Substitutions in a minibinder against Halovenus dUTP pyrophosphatase

The starting design was a 68-residue minibinder that rested two helices and their connecting loop against dUTP pyrophosphatase from Halovenus. All structures and outcomes described here were computed from models of the complex, not measured.

Target sequence: MFKSGQFVADHLGELRETQVQPNGVDLTVDAVFEQTEPGRIGRDGKTVGERRELAPEDGYYSLPSGGYIVRYGEQITIPADHIGFLYPRSSLLRNSCMLDTAVWDAGYEGRGEGLLEVFHEIDIERGARIAQLVFADAAHVDSYDGSYQGENL

Starting binder: HLSDAQLQRIAERISEMAAVVQLLDQQDPDEEPLTKEQVEELAFEFYRMKYGLSPDEQARLRAKIAAL

Here is the predicted structure of the unmutated complex.
Amino acid sequence: MFKSGQFVADHLGELRETQVQPNGVDLTVDAVFEQTEPGRIGRDGKTVGERRELAPEDGYYSLPSGGYIVRYGEQITIPADHIGFLYPRSSLLRNSCMLDTAVWDAGYEGRGEGLLEVFHEIDIERGARIAQLVFADAAHVDSYDGSYQGENL
Amino acid sequence: HLSDAQLQRIAERISEMAAVVQLLDQQDPDEEPLTKEQVEELAFEFYRMKYGLSPDEQARLRAKIAAL
Repeated sequence: MFKSGQFVADHLGELRETQVQPNGVDLTVDAVFEQTEPGRIGRDGKTVGERRELAPEDGYYSLPSGGYIVRYGEQITIPADHIGFLYPRSSLLRNSCMLDTAVWDAGYEGRGEGLLEVFHEIDIERGARIAQLVFADAAHVDSYDGSYQGENL
Repeated sequence: HLSDAQLQRIAERISEMAAVVQLLDQQDPDEEPLTKEQVEELAFEFYRMKYGLSPDEQARLRAKIAAL
């Protein structure tokens, strides 16, 4: 079950009142990056390609069709015994964009990043709300020391 | 051309998004409310365009979504 938006908000930095929703918190765009060099993924190692930060014009990112990394403006802390999920606000879907969701584990701290897929060009204002963060309860899957001793092994 | 397994994964993603995004959207005063079916269709259209799905692939994808 998703936690209340206030519960989520209690684990984030400063928020505007419009960001706190009944079951989550809206996240804002702080920066947009595009990859400029190829990455490489091998069986034994990996590199992430270099990226550059895009500069907004008149407060907007004008994004052609393509893949982008978005850094959210909020400092995110995932509390113990919870996981975080991120979903696109419907305004992205209505504009032929997608955010690929990551699962954020308990103990994560930092500004999140996400993959924004733009199928048709879009203008996104820096500071616009494009996603919603929700928390769910999570039990330790591999706990030997709790009530699940000897169970899910 | 997508495999059956790839279409299944897309169907599962669409079904998840339809269940969650519509719930969050109905509670958001700054978004026009959407039904589960409307979110499903928006996500379907995104993947149709992204992968250039053939009519056969589209029909298979819809059948997989309906089975979830």

The binder's first helix lay across target Phe2, Tyr87 and Val134. Its acidic loop faced target Arg89, Arg94 and Arg129, and its second helix covered a largely nonpolar patch around target Leu93, Met98 and Phe119. Each mutant was made from, and compared with, the best design so far, termed the baseline. All substitutions were in the binder.

The first mutant, p.Asp28Asn, altered a loop aspartate that formed a salt bridge with target Arg89 but lay near the like charge of target Asp26. In silico, affinity was essentially unaltered, and the baseline was retained. The asparagine only grazed target Gln21, Arg89 and Arg129. Removing an attraction and a repulsion together may have had offsetting effects.

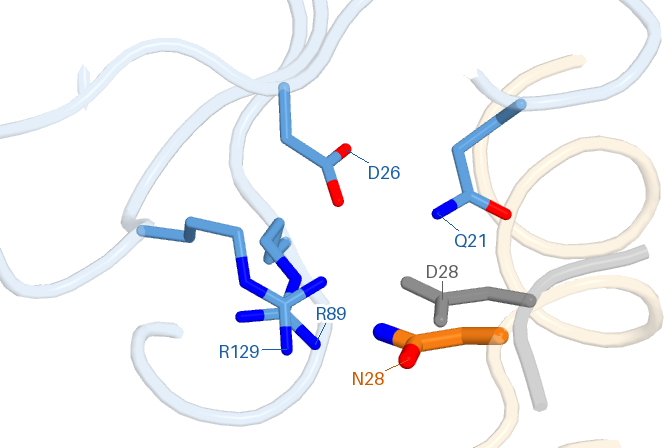
Close-up of p.Asp28Asn with target Gln21, Asp26, Arg89 and Arg129, showing the old side chain in gray, the new one in orange and target residues in blue. Throughout, dashed lines are the polar contacts of just the one model drawn; some don't hold up in repeat predictions, and the text doesn't count them.

In p.Asp30Gln + p.Phe46Lys, the original loop aspartate had paired with target Arg129, and the second-helix phenylalanine had covered target Cys97, Met98, Glu117 and Phe119. The modeled binder became less sticky toward the target, and the pair was discarded. Binder Gln30 offered Arg129 a hydrogen bond in place of the salt bridge. Binder Lys46 hydrogen-bonded to the target Leu93 backbone but brought a charge into nonpolar surroundings. Either substitution could have been responsible.

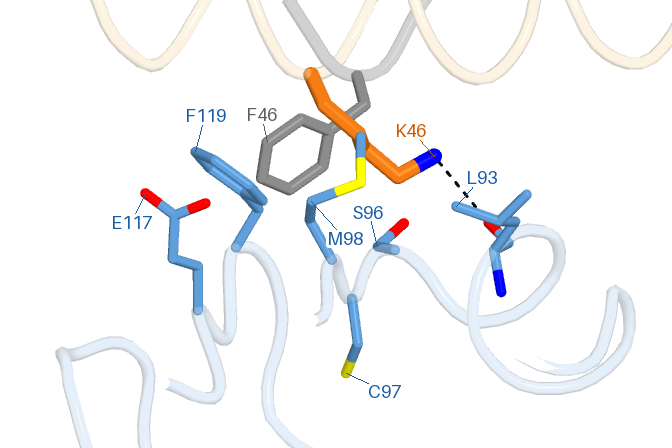
Close-up of p.Phe46Lys with target Leu93, Ser96, Cys97, Met98, Glu117 and Phe119.

The substitution p.Leu24Val shortened a first-helix residue that touched target Gln132 and Val134. It was a predicted loss for binding and was dropped. The valine kept Gln132, adding a backbone hydrogen bond, but no longer reached Val134, and binder Glu31 lost its hydrogen bonds to target Ser90 and Ser91. Leucine's reach probably suited this site better.

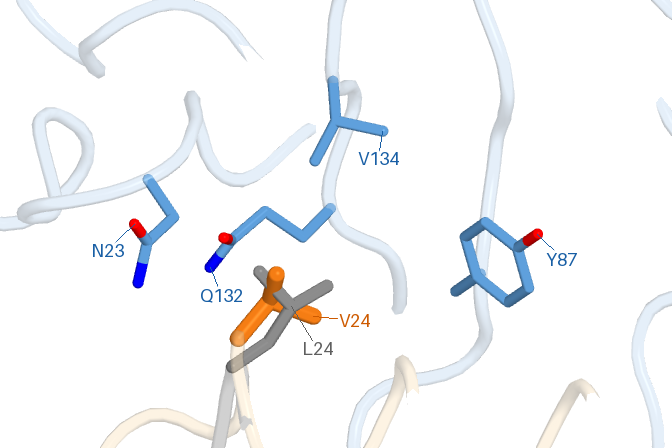
Close-up of p.Leu24Val with target Asn23, Tyr87, Gln132 and Val134.

With p.Pro29Ser, which replaced a loop proline that only brushed target Gln21, computed affinity stayed about where it was, as did the baseline. The serine was equally peripheral, suggesting that this position contributed little directly.

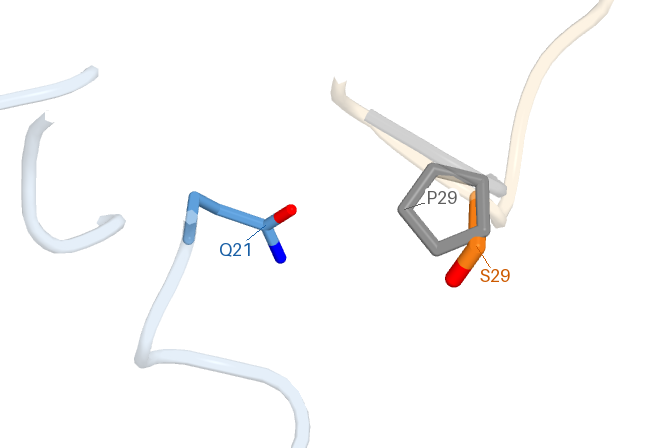
Close-up of p.Pro29Ser with target Gln21.

The mutant p.Glu16Asp shortened a first-helix glutamate that lay against target Tyr87 and hydrogen-bonded to it. In silico, affinity changed little, and the substitution was not adopted. The aspartate preserved both interactions, so a carboxylate of either length apparently served the tyrosine.

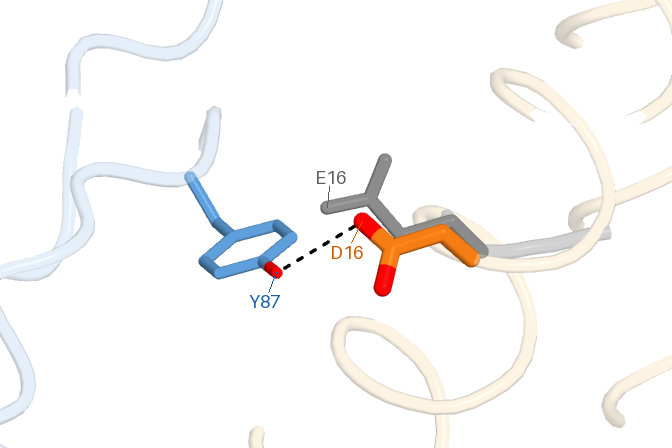
Close-up of p.Glu16Asp with target Tyr87.

Nearby in the first helix, p.Arg13Lys replaced an arginine in glancing contact with target Tyr87, Leu99, Asp100 and Thr101. The modeled binder was about as sticky as before, and the baseline stood. The lysine formed a salt bridge with Asp100, while binder Met17 lost contact with target Leu93. Exposed ion pairs often yield little because both partners must shed water, which may have applied here.

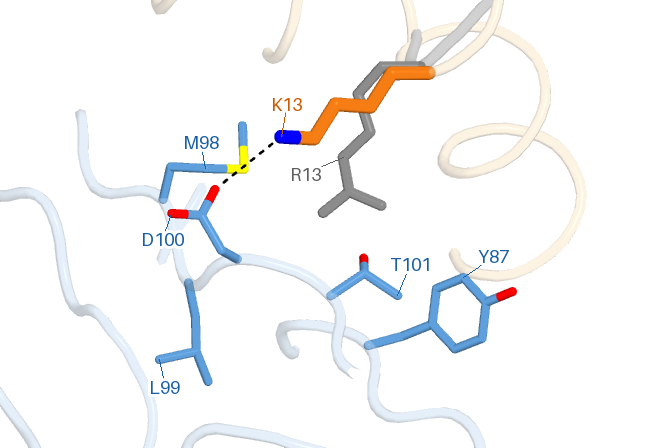
Close-up of p.Arg13Lys with target Tyr87, Met98, Leu99, Asp100 and Thr101.

The substitution p.Gln27Asn affected a residue at the end of the first helix that touched target Pro22 and hydrogen-bonded to target Asn23. It was predicted to be neutral for binding and was set aside. The shorter amide kept Pro22 but lost the hydrogen bond, which therefore seemed dispensable.

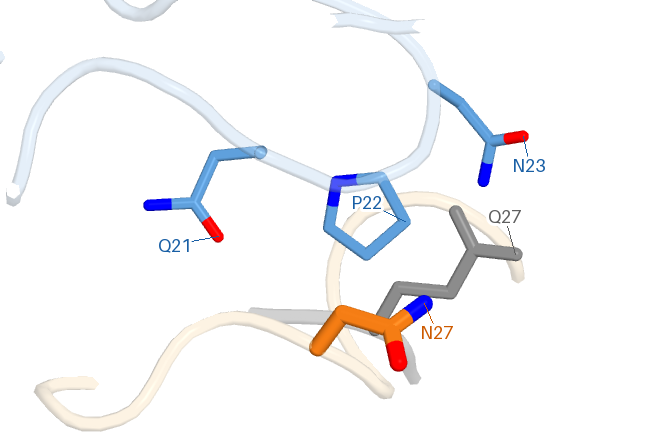
Close-up of p.Gln27Asn with target Gln21, Pro22 and Asn23.

With p.Leu23Tyr, at a first-helix position that had no consistent target contact, predicted affinity rose, and this mutant became the baseline. The tyrosine lay against target Phe2 and Asn23 and hydrogen-bonded to the latter. A large ring with a polar tip plausibly suited these aromatic and amide neighbors, which leucine had left unengaged.

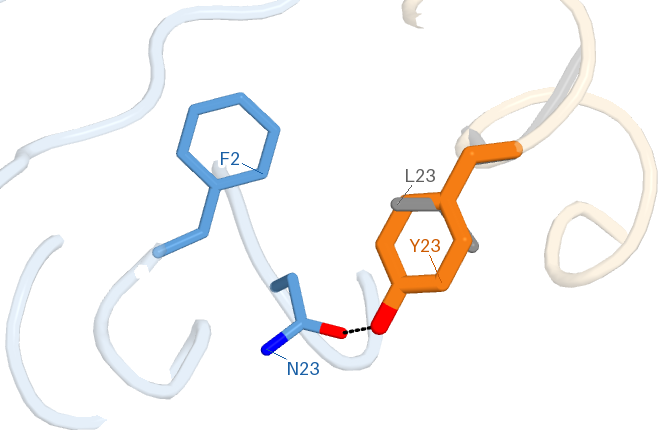
Close-up of p.Leu23Tyr with target Phe2 and Asn23.

The mutant p.Tyr23Asn exchanged that tyrosine, with its contacts to target Phe2 and Asn23, for a small amide. In silico, affinity fell, so tyrosine was kept. The binder's asparagine missed Phe2 and scarcely reached target Asn23. Together with the leucine result, this suggested that polarity or hydrophobicity alone was insufficient without the ring's reach.

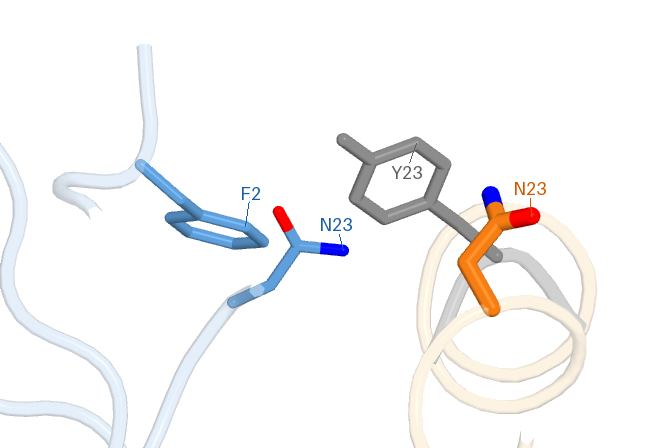
Close-up of p.Tyr23Asn with target Phe2 and Asn23.

In the second helix, p.Leu42Glu replaced a leucine that rested against target Leu93 and Arg94. It made the modeled binder less sticky and was rejected. The glutamate touched the same residues but formed no salt bridge with Arg94. The likely cost was partial burial of an unpaired charge beside Leu93.

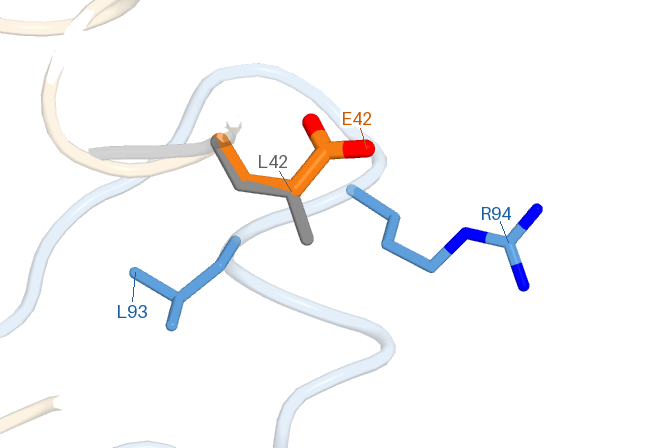
Close-up of p.Leu42Glu with target Leu93 and Arg94.

The substitution p.Phe46Leu altered the second-helix ring that, in this baseline, touched target Ser96, Cys97, Met98, Glu117 and Phe119. It was a predicted gain for binding and was carried forward. The leucine contacted target Leu93, Ser96, Met98 and Phe119, and binder Lys50 now also lay against Phe119. A smaller, more flexible hydrophobic group may have fitted the patch better while remaining uncharged, unlike the earlier lysine.

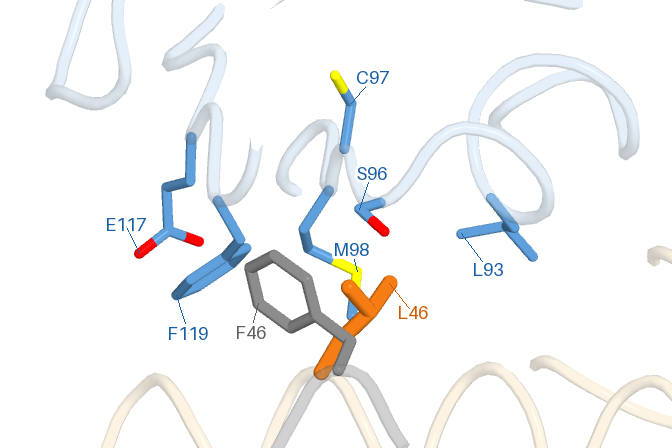
Close-up of p.Phe46Leu with target Leu93, Ser96, Cys97, Met98, Glu117 and Phe119.

With p.Glu32Pro, which replaced a loop glutamate then forming a salt bridge with target Arg94, computed affinity fell, and the baseline was retained. The proline lay against Arg94 and hydrogen-bonded to it through the backbone. These contacts may not have repaid the lost charge pairing, or proline may have constrained the loop unfavorably.

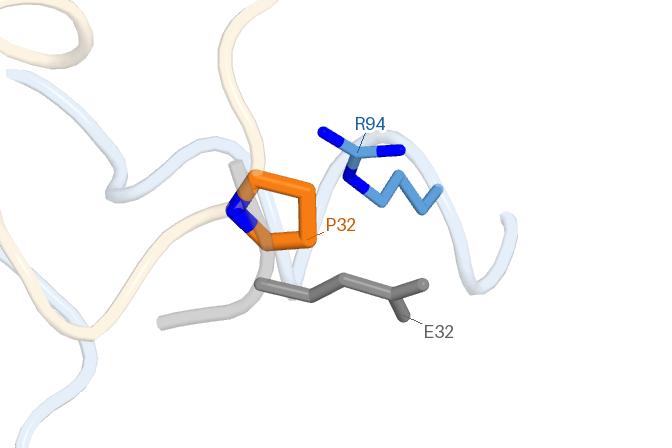
Close-up of p.Glu32Pro with target Arg94.

The mutant p.Leu42Ile returned to the second-helix leucine adjoining target Leu93 and Arg94. In silico, affinity was lower, and leucine was kept. The isoleucine touched only Leu93, while binder Glu32 lost its salt bridge to Arg94 and binder Leu46 lost contact with Leu93. Taken with the glutamate result, this implied that both leucine's shape and its nonpolar character mattered.

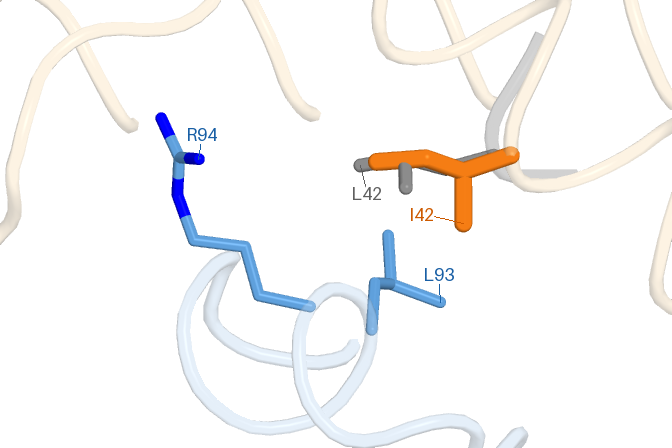
Close-up of p.Leu42Ile with target Leu93 and Arg94.

The pair p.Glu16Leu + p.Glu32Met removed two carboxylates, one hydrogen-bonded to target Tyr87 from the first helix and one paired with target Arg94 from the loop. The modeled binder became far less sticky, and the pair was discarded. Binder Leu16 made no lasting target contact, while binder Met32 lay against Arg94 with a backbone hydrogen bond but no salt bridge. Losing both polar side-chain interactions probably contributed, although their shares could not be separated.

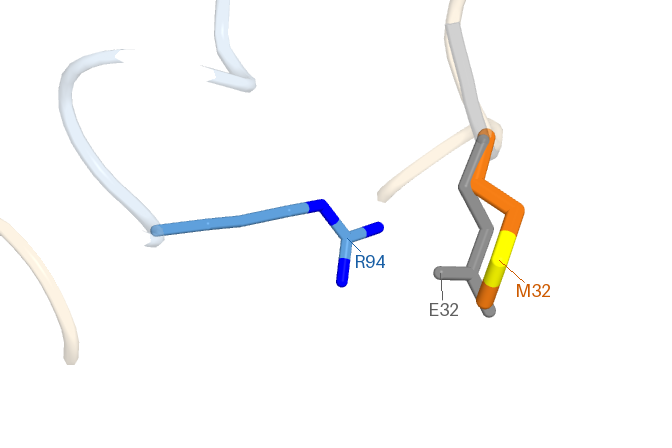
Close-up of p.Glu32Met with target Arg94.

In p.Leu34Ile + p.Glu40Gln, the original loop leucine had touched target Arg94, whereas the second-helix glutamate had no regular target contact. The pair was a predicted gain for binding and became the baseline. Binder Ile34 touched target Ser90 as well as Arg94, and binder Gln40 remained off the interface. Elsewhere, binder Val21 reached target Leu93, the binder Pro33 backbone hydrogen-bonded to Arg94, and binder Lys50 paired with target Asp100, although binder Glu32 lost its salt bridge. A better-seated loop or the change in net charge could have helped, but neither substitution was tested alone.

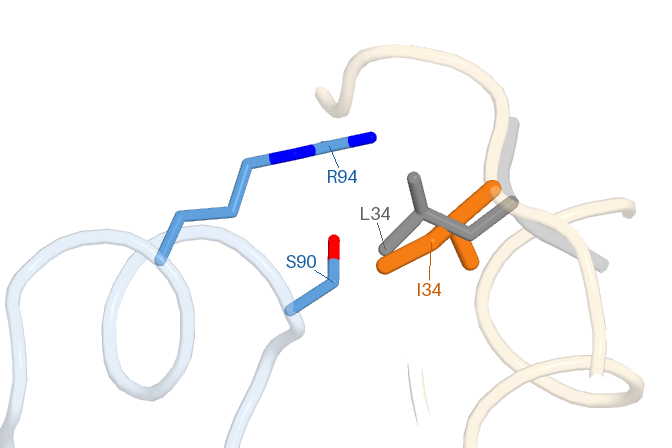
Close-up of p.Leu34Ile with target Ser90 and Arg94.

The mutant p.Glu16Asp + p.Glu32Ala altered the first-helix glutamate bonded to target Tyr87 and the loop glutamate that now held target Arg94 only through its backbone. Predicted affinity stayed about where it was, and the baseline stood. Binder Asp16 and Ala32 preserved those interactions. With the salt bridge already absent, the side chain at position 32 apparently had little left to contribute.

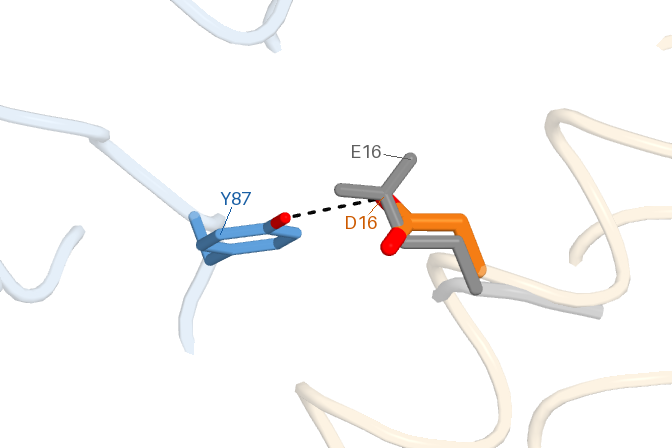
Close-up of p.Glu16Asp with target Tyr87.

The best design overall was p.Leu23Tyr + p.Leu34Ile + p.Glu40Gln + p.Phe46Leu. It was predicted to bind far better than the starting design, and its interface was modeled with confidence.

Final binder: HLSDAQLQRIAERISEMAAVVQYLDQQDPDEEPITKEQVQELAFELYRMKYGLSPDEQARLRAKIAAL

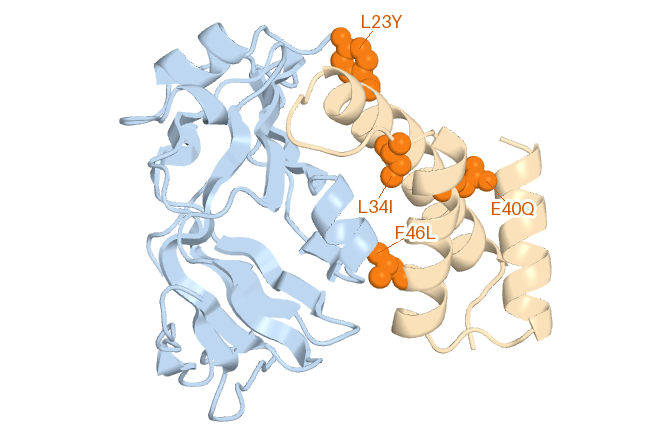
The whole final complex, with the target in pale blue, the binder in pale orange and side chains that differ from the start as orange spheres.

Along the binder's first helix, the predictions favored tyrosine at position 23 against target Phe2 and Asn23, leucine at 24 reaching target Val134, and a carboxylate of either length at 16 for target Tyr87. In the second helix, they favored leucine at 42 against target Leu93 and Arg94, and leucine at 46 against target Met98 and Phe119. The favored loop kept Asp30 and Glu31 paired with target Arg129 and Arg89, and carried Ile34 beside target Ser90 and Arg94, an isoleucine tested only together with binder Gln40. Binder positions 13, 27, 28 and 29 tolerated the substitutions tried. The predictions argued against smaller side chains at 23 and 24, glutamate or isoleucine at 42, and proline at 32. On the evidence of double mutants alone, they also disfavored lysine at 46 with a neutral residue at 30, and hydrophobic replacement of both glutamates at 16 and 32.